# Mutating a minibinder against a DUF3052 family protein

The target is a DUF3052 family protein from Actinomycetota.

Target sequence: MFVTERVRLERRLARLVAAIEPDGMIWVAWPKKAARVPTDVTEDVVRELALAAGVVDVKVCAIDATWSGLKLVVRVADRRR

Starting minibinder, 69 residues: SNELYSEENRQNVVEALRSMLRQYKLELSSEEYRAFISAMKEMFRNAESLSEEAMRSYVAVLEEYEAQQ

Structure prediction before any mutation:
Amino acid sequence: MFVTERVRLERRLARLVAAIEPDGMIWVAWPKKAARVPTDVTEDVVRELALAAGVVDVKVCAIDATWSGLKLVVRVADRRR
Amino acid sequence: SNELYSEENRQNVVEALRSMLRQYKLELSSEEYRAFISAMKEMFRNAESLSEEAMRSYVAVLEEYEAQQ
């Protein structure tokens, strides 16, 4: 999901985590600080909200000069058979 | 060595786009979904930071999902 607002990220992330399979993934994209897009979302905010929702980051990518992406998954220890 | 030009990074971006396109198809109307795809294609075609290979790869993913309508 592409997000620029922390409150929207938190709400959508909670819904997506409740719906994913234990081996599923969520990708979050937010603007890099250098892109100068108005946002209250940073990499640390994404990680903070992810941990609170029960997921952890496993990969990062650079989508372009503006957008970074973070791959979130259920922790391996929390997965069910 | 540059993150934007690595093959690993391009593969991660393709994975991210597929994941987001599947999710947005469930959340958006058909018109909103087509508008999202069109806006993303324009963004990638205008992104001077991307190699031609990366831009073509990302646009190809968007066109694949557009064709599944």

Every structure and binding effect described here is computed rather than measured.

1. Does binding survive M43R in the binder intact? Yes, and it is predicted to improve. In the binder's second helix, M43 rests against target W67. Arginine gives up that contact for a salt bridge with target D64 and a hydrogen bond to target T66. A long, positively charged side chain seems to suit this acidic, polar loop better than methionine does. M43R is carried forward, making this design the current lead.

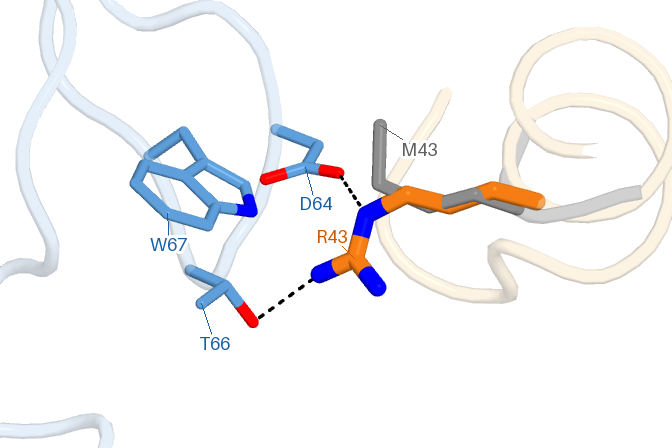
M43R beside target D64, T66 and W67, with the old side chain in gray, the new one in orange and target residues in blue. Each close-up shows one of several predicted models, with close polar atoms joined by dashes; the text goes by what most predictions agree on, which may be fewer bonds.

2. What is the verdict on E15Q/R43P? Strongly detrimental, by prediction. E15, in the binder's first helix, forms salt bridges with target K59 and K71. Glutamine can hydrogen-bond to target W27 and K71, but has no charge to offer. Proline at binder position 43 loses the links to target D64 and T66 and may also distort its helix. The binder shifts on the target. Either mutation could be responsible, and neither is kept.

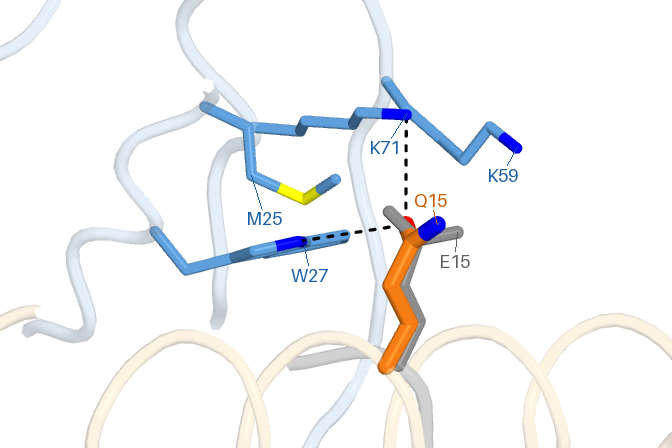
E15Q with target M25, W27, K59 and K71.

3. What would you predict for target engagement after A16M? Probably weaker engagement. In the first helix, the binder's small A16 lies against target W27. Methionine keeps that contact and reaches target I63 too, but binder E15 loses its hydrogen bond to the tryptophan and binder S19 no longer rests on it. The extra bulk appears to unsettle its neighbours, so the current lead retains alanine.

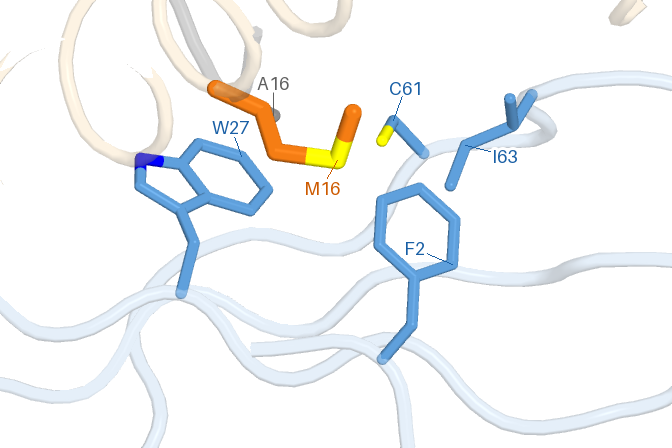
A16M among target F2, W27, C61 and I63.

4. Does Q23H make this binder a better binder? No, it is predicted to be about the same. Binder Q23, further along the first helix, touches target L16. The histidine ring preserves this contact and extends to target I26, yet the added contact brings no clear benefit in this round. The current lead stays as it is.

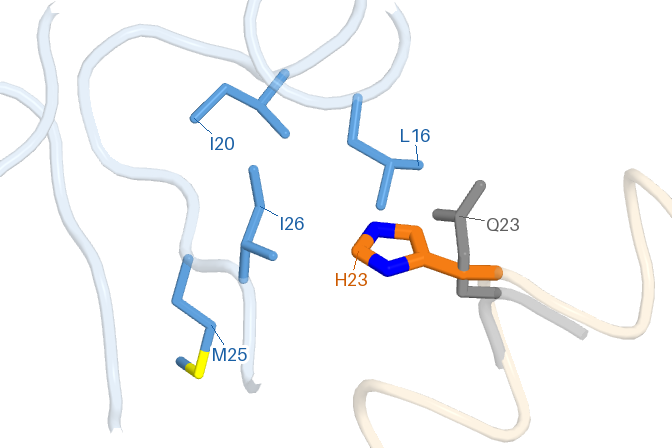
Q23H near target L16, I20, M25 and I26.

5. Would F44R count as an affinity-maturing change? No, it sharply erodes predicted affinity. F44, in the binder's second helix, lays its ring against target I63, whereas arginine finds no lasting partner. The binder moves, separating its V13 from target C61 and its M40 from target F2. The likely lesson is that a charged side chain is a poor substitute at this hydrophobic contact. F44 stays.

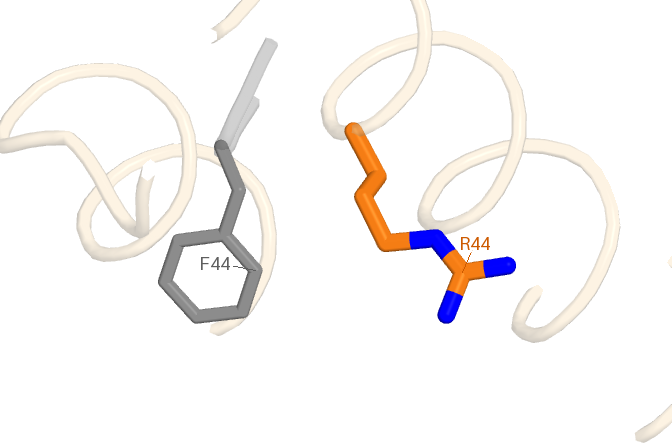
F44R, with the old binder laid onto the new pose and no target residue near enough to draw.

6. Suppose we try S19T in the binder: is it worth it? Probably not; binding is predicted to fall steeply. S19 in the first helix touches target M25 and W27, and threonine adds target I26. However, the binder settles differently, losing the hydrogen bond from its Y24 to the backbone of target F2, along with packing by its V13 and M40. The local contacts do not explain why an added methyl group costs so much. The current lead is unchanged.

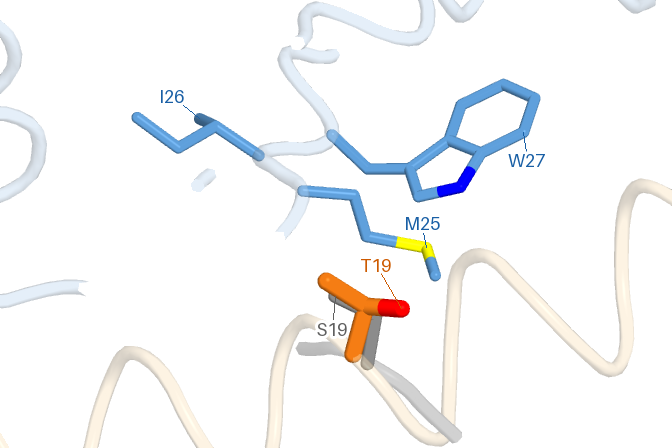
S19T against target M25, I26 and W27.

7. Does binding survive N12D/Q23H intact? Yes, predicted binding is essentially unchanged. N12 in the binder's first helix only grazes the target, while aspartate contacts target W27 and forms a salt bridge with target K59. Binder H23 again reaches target L16 and I26. Meanwhile, binder E15 loses its own bridge to target K59, so the lysine may simply have exchanged partners for no net gain. The pair is not adopted.

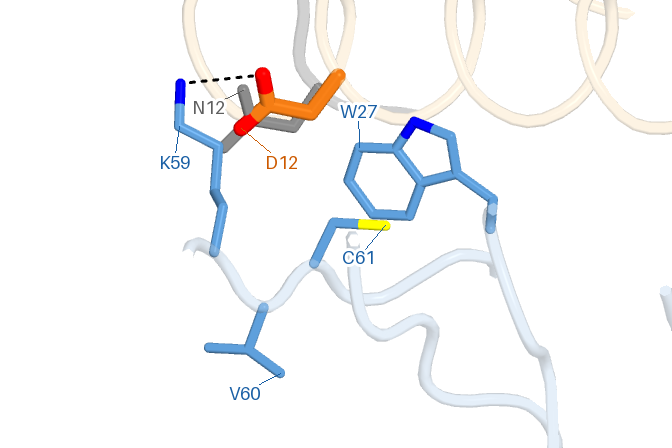
N12D with target W27, K59, V60 and C61.

8. What is the verdict on L50K? Detrimental to modelled binding. L50, in the loop after the binder's second helix, leans on target D64. One might expect lysine to pair with that aspartate, but it makes no stable target contact, and binder S19 also loses touch with target W27. A nearby opposite charge does not guarantee a salt bridge, and leucine remains.

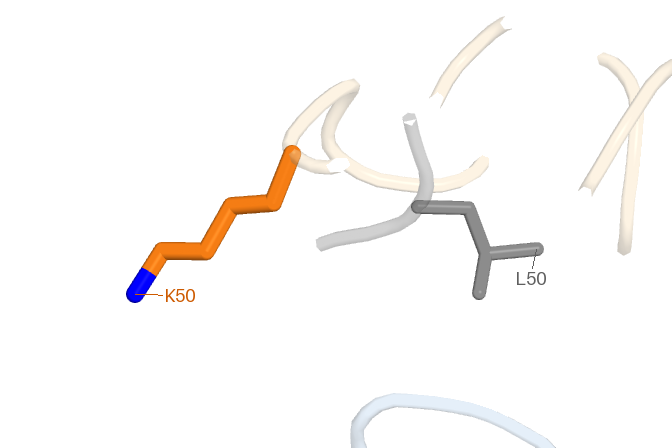
L50K, with the old binder superimposed on the new pose and no target residue close enough to show.

9. What should S19Y/S49E do to target engagement? Probably weaken it a great deal, according to the prediction. Tyrosine at binder position 19 keeps serine's contacts with target M25 and W27 and adds I26. In the binder's loop, glutamate loses the hydrogen bond that S49 makes to the backbone of target A65. The binder also repositions, and its E15 no longer hydrogen-bonds to target W27. Both the bulky ring and the released loop are plausible causes, and both mutations are dropped.

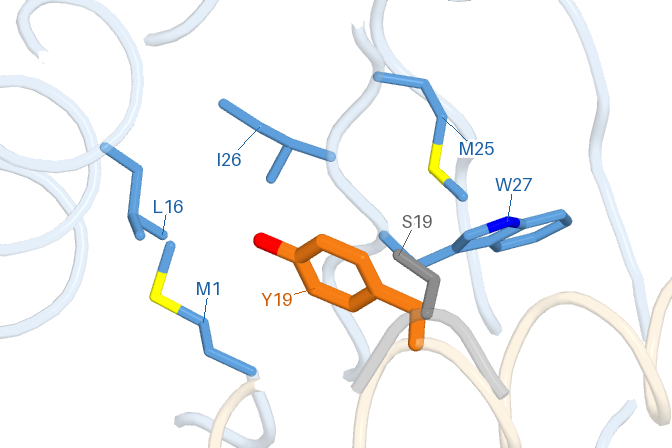
S19Y surrounded by target M1, L16, M25, I26 and W27.

10. Does Q23A make this a better binder? No, the prediction is for a worse one. Glutamine at binder position 23 reaches target L16, while alanine has no persistent contact. Since histidine keeps that contact and is tolerated in round 4, the position seems to need enough length to span the gap. Alanine is not kept.

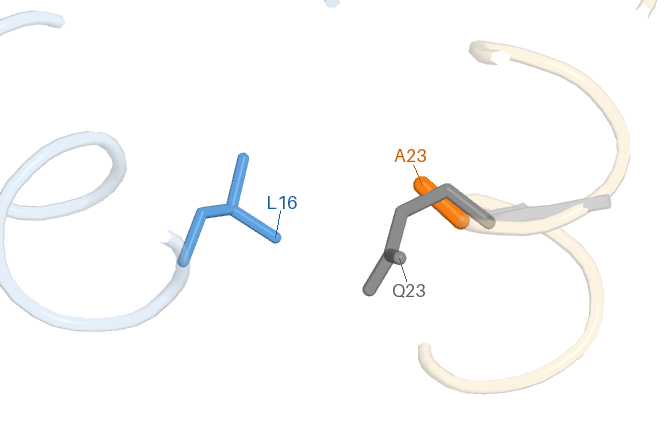
Q23A opposite target L16.

11. Would M20Y/E27M be considered affinity-maturing? No, computed affinity drops a long way. Both positions are in the binder's first helix. Tyrosine retains methionine's contacts with target M1 and F2 and adds target W27, while replacing binder E27 removes a salt bridge with target R12. A rigid ring may fit less comfortably than flexible methionine, or the lost charge pair may matter more. This round cannot separate them, and the current lead stands.

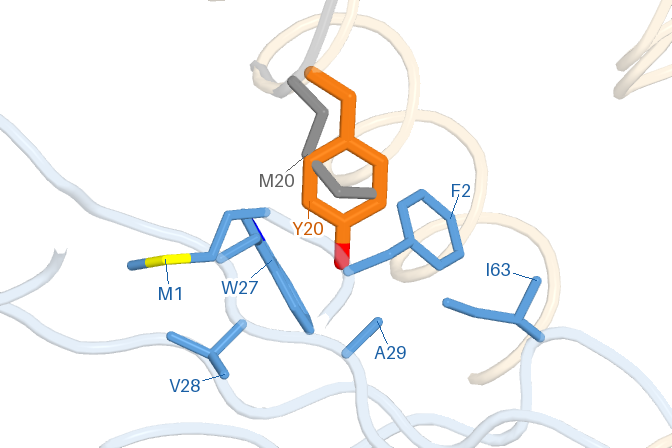
M20Y amid target M1, F2, W27, V28, A29 and I63.

12. Consider E15F for the binder: is it worth making? Probably not; a large fall in binding is expected. Glutamate here lies against target M25, hydrogen-bonds to target W27 and pairs with target K59 and K71. Phenylalanine can supply neither the hydrogen bond nor the charge, and merely brushes the tryptophan. This single mutation suggests that the lysine-lined patch calls for an acidic partner. E15 is retained.

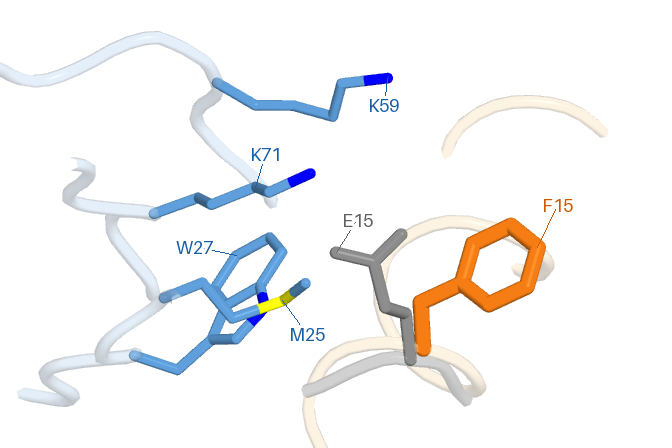
E15F facing target M25, W27, K59 and K71.

13. Does binding come through A16V/L50I intact? No, it is predicted to weaken greatly. Valine still touches target W27, and isoleucine still touches target D64. As with A16M, though, binder S19 loses contact with the tryptophan, which fits the idea of limited room at binder position 16. The same loss accompanies L50K, so the loop mutation cannot be excused. Neither is carried forward.

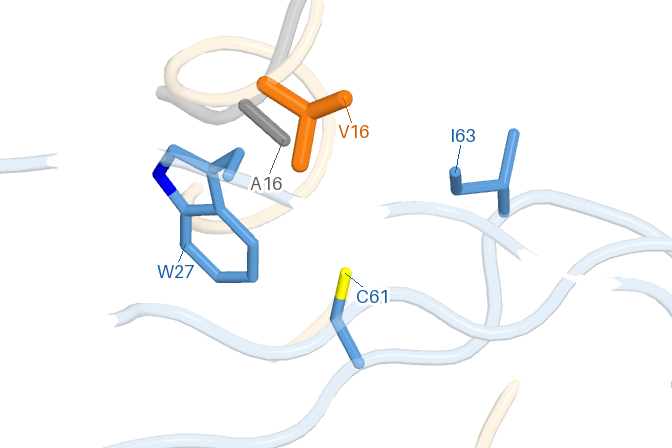
A16V beside target W27, C61 and I63.

14. And the verdict on Y58F? Detrimental, as computed. Y58 sits in the binder's third helix and makes only glancing contact with target I63, as does the phenylalanine replacing it. The interface contacts do not explain the cost of removing the hydroxyl group. The current lead keeps tyrosine.

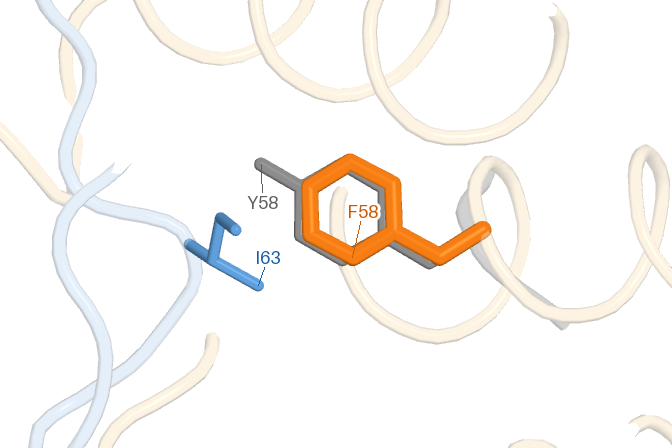
Y58F near target I63.

15. What consequence would you expect from F36L/R43L? Much weaker predicted engagement. Both mutations lie in the binder's second helix. F36 meets the ring of target F2, a contact the smaller leucine fails to hold. Leucine at binder position 43 only skims target D64, with neither the salt bridge nor the hydrogen bond to target T66. Aromatic packing and polar links disappear together, so their shares of the loss are unknown. The pair is set aside.

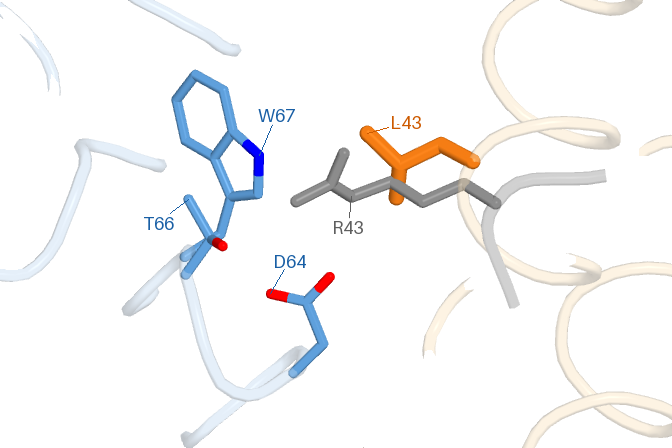
R43L with target D64, T66 and W67.

16. Does E15Q/F36L give us a better binder? No, a far worse one is predicted. Binder Q15 hydrogen-bonds to target K71 but loses glutamate's salt bridges and its hold on target W27. Binder L36 again misses target F2, and binder Y24 and M40 lose their links to that residue as well. Separate parts of the interface thus appear to suffer at once, and neither mutation enters the current lead.

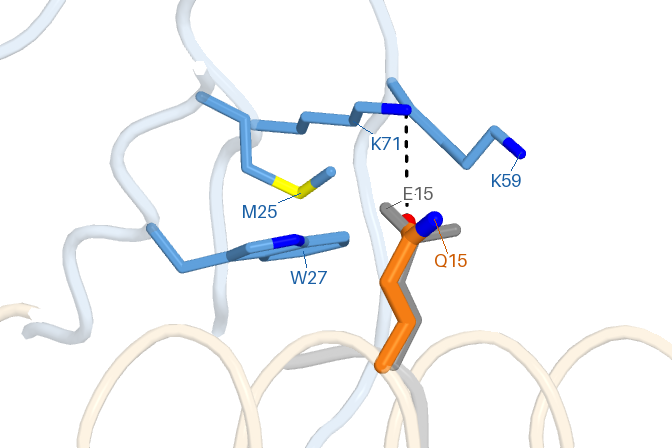
E15Q alongside target M25, W27, K59 and K71.

17. Would S19T/Q23H qualify as an affinity-maturing change? Yes, it raises predicted affinity. Binder T19 rests on target M25 and W27, as serine does, while binder H23 keeps target L16 and adds I26. Binder N12 gains contact with target W27, although binder E15 gives up its bridge to target K59. Alone, S19T is strongly harmful and Q23H is neutral, so the benefit belongs to the combination. Perhaps, with histidine occupying target I26, threonine can fit without displacing the binder. Both mutations join M43R in the current lead.

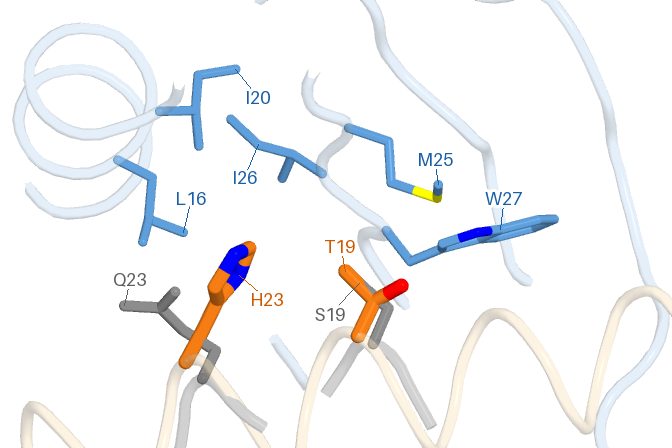
S19T/Q23H with target L16, I20, M25, I26 and W27.

18. How about N12D/E42T: is it worth it? Probably not; binding is predicted to drop sharply. Binder N12 now touches target W27, and aspartate adds contact with target C61 and a salt bridge to target K59. Position 42, in the binder's second helix, has no regular target partner before or after. The binder changes position, parting its V13 from target C61 and loosening its E15 from target W27. N12D is tolerated in round 7, so the cause could be E42T or the different surrounding sequence. Neither mutation is kept.

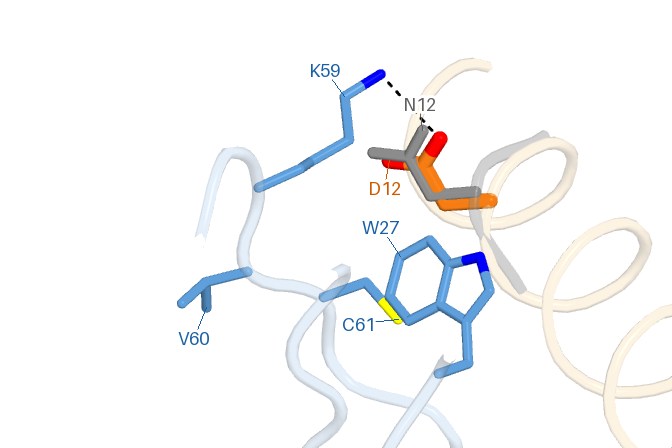
N12D next to target W27, K59, V60 and C61.

19. Does binding survive N46R intact? Yes, it is predicted to stay about level. Neither asparagine nor arginine at this position in the binder's second helix engages the target consistently. Unlike the arginine in round 1, this one finds no partner, which probably explains its lack of effect. The mutation is not adopted.

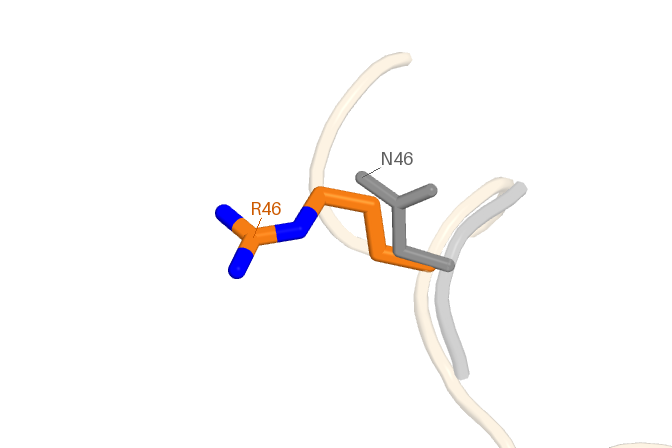
N46R, with no target residue close enough to be drawn.

The best design overall comes from round 17 and carries S19T/Q23H/M43R. It is predicted to bind far better than the starting design, and its interface is modelled with confidence.

Final sequence: SNELYSEENRQNVVEALRTMLRHYKLELSSEEYRAFISAMKERFRNAESLSEEAMRSYVAVLEEYEAQQ

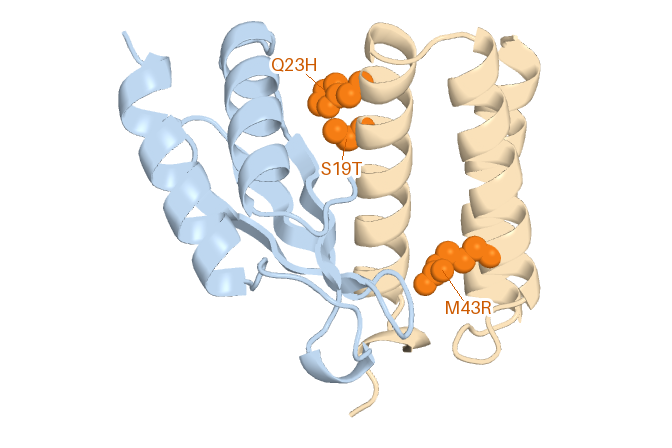
The whole final complex, with the target in pale blue, the binder in pale orange and the side chains that differ from the start as orange spheres.

What, then, does this target want from a binder? Around target W27, the predictions favor a closely fitted first helix. The binder needs an acidic E15 to hydrogen-bond to that tryptophan and pair with target K71, a small A16, and a side chain at position 23 long enough to reach target L16. Threonine at binder position 19 is favored only in company with H23.

Elsewhere, the favored design meets hydrophobic patches with hydrophobic side chains. Binder M20, F36 and M40 gather around target F2, whose backbone hydrogen-bonds with binder Y24, while binder V13 and F44 cover target I63. At the target's D64 to T66 loop, the predictions prefer arginine at binder position 43, supported by S49 and L50. Binder E3, L4 and N9 also contact target A62, though no round tests them.

The predictions argue against extra bulk at binder position 16, removing the charge at 15, trimming 23 to alanine, putting positive charges in place of F44 or L50, and taking the hydroxyl from Y58. They also favor preserving how the binder sits: every round in which its pose shifts comes out far worse, even when new contacts form.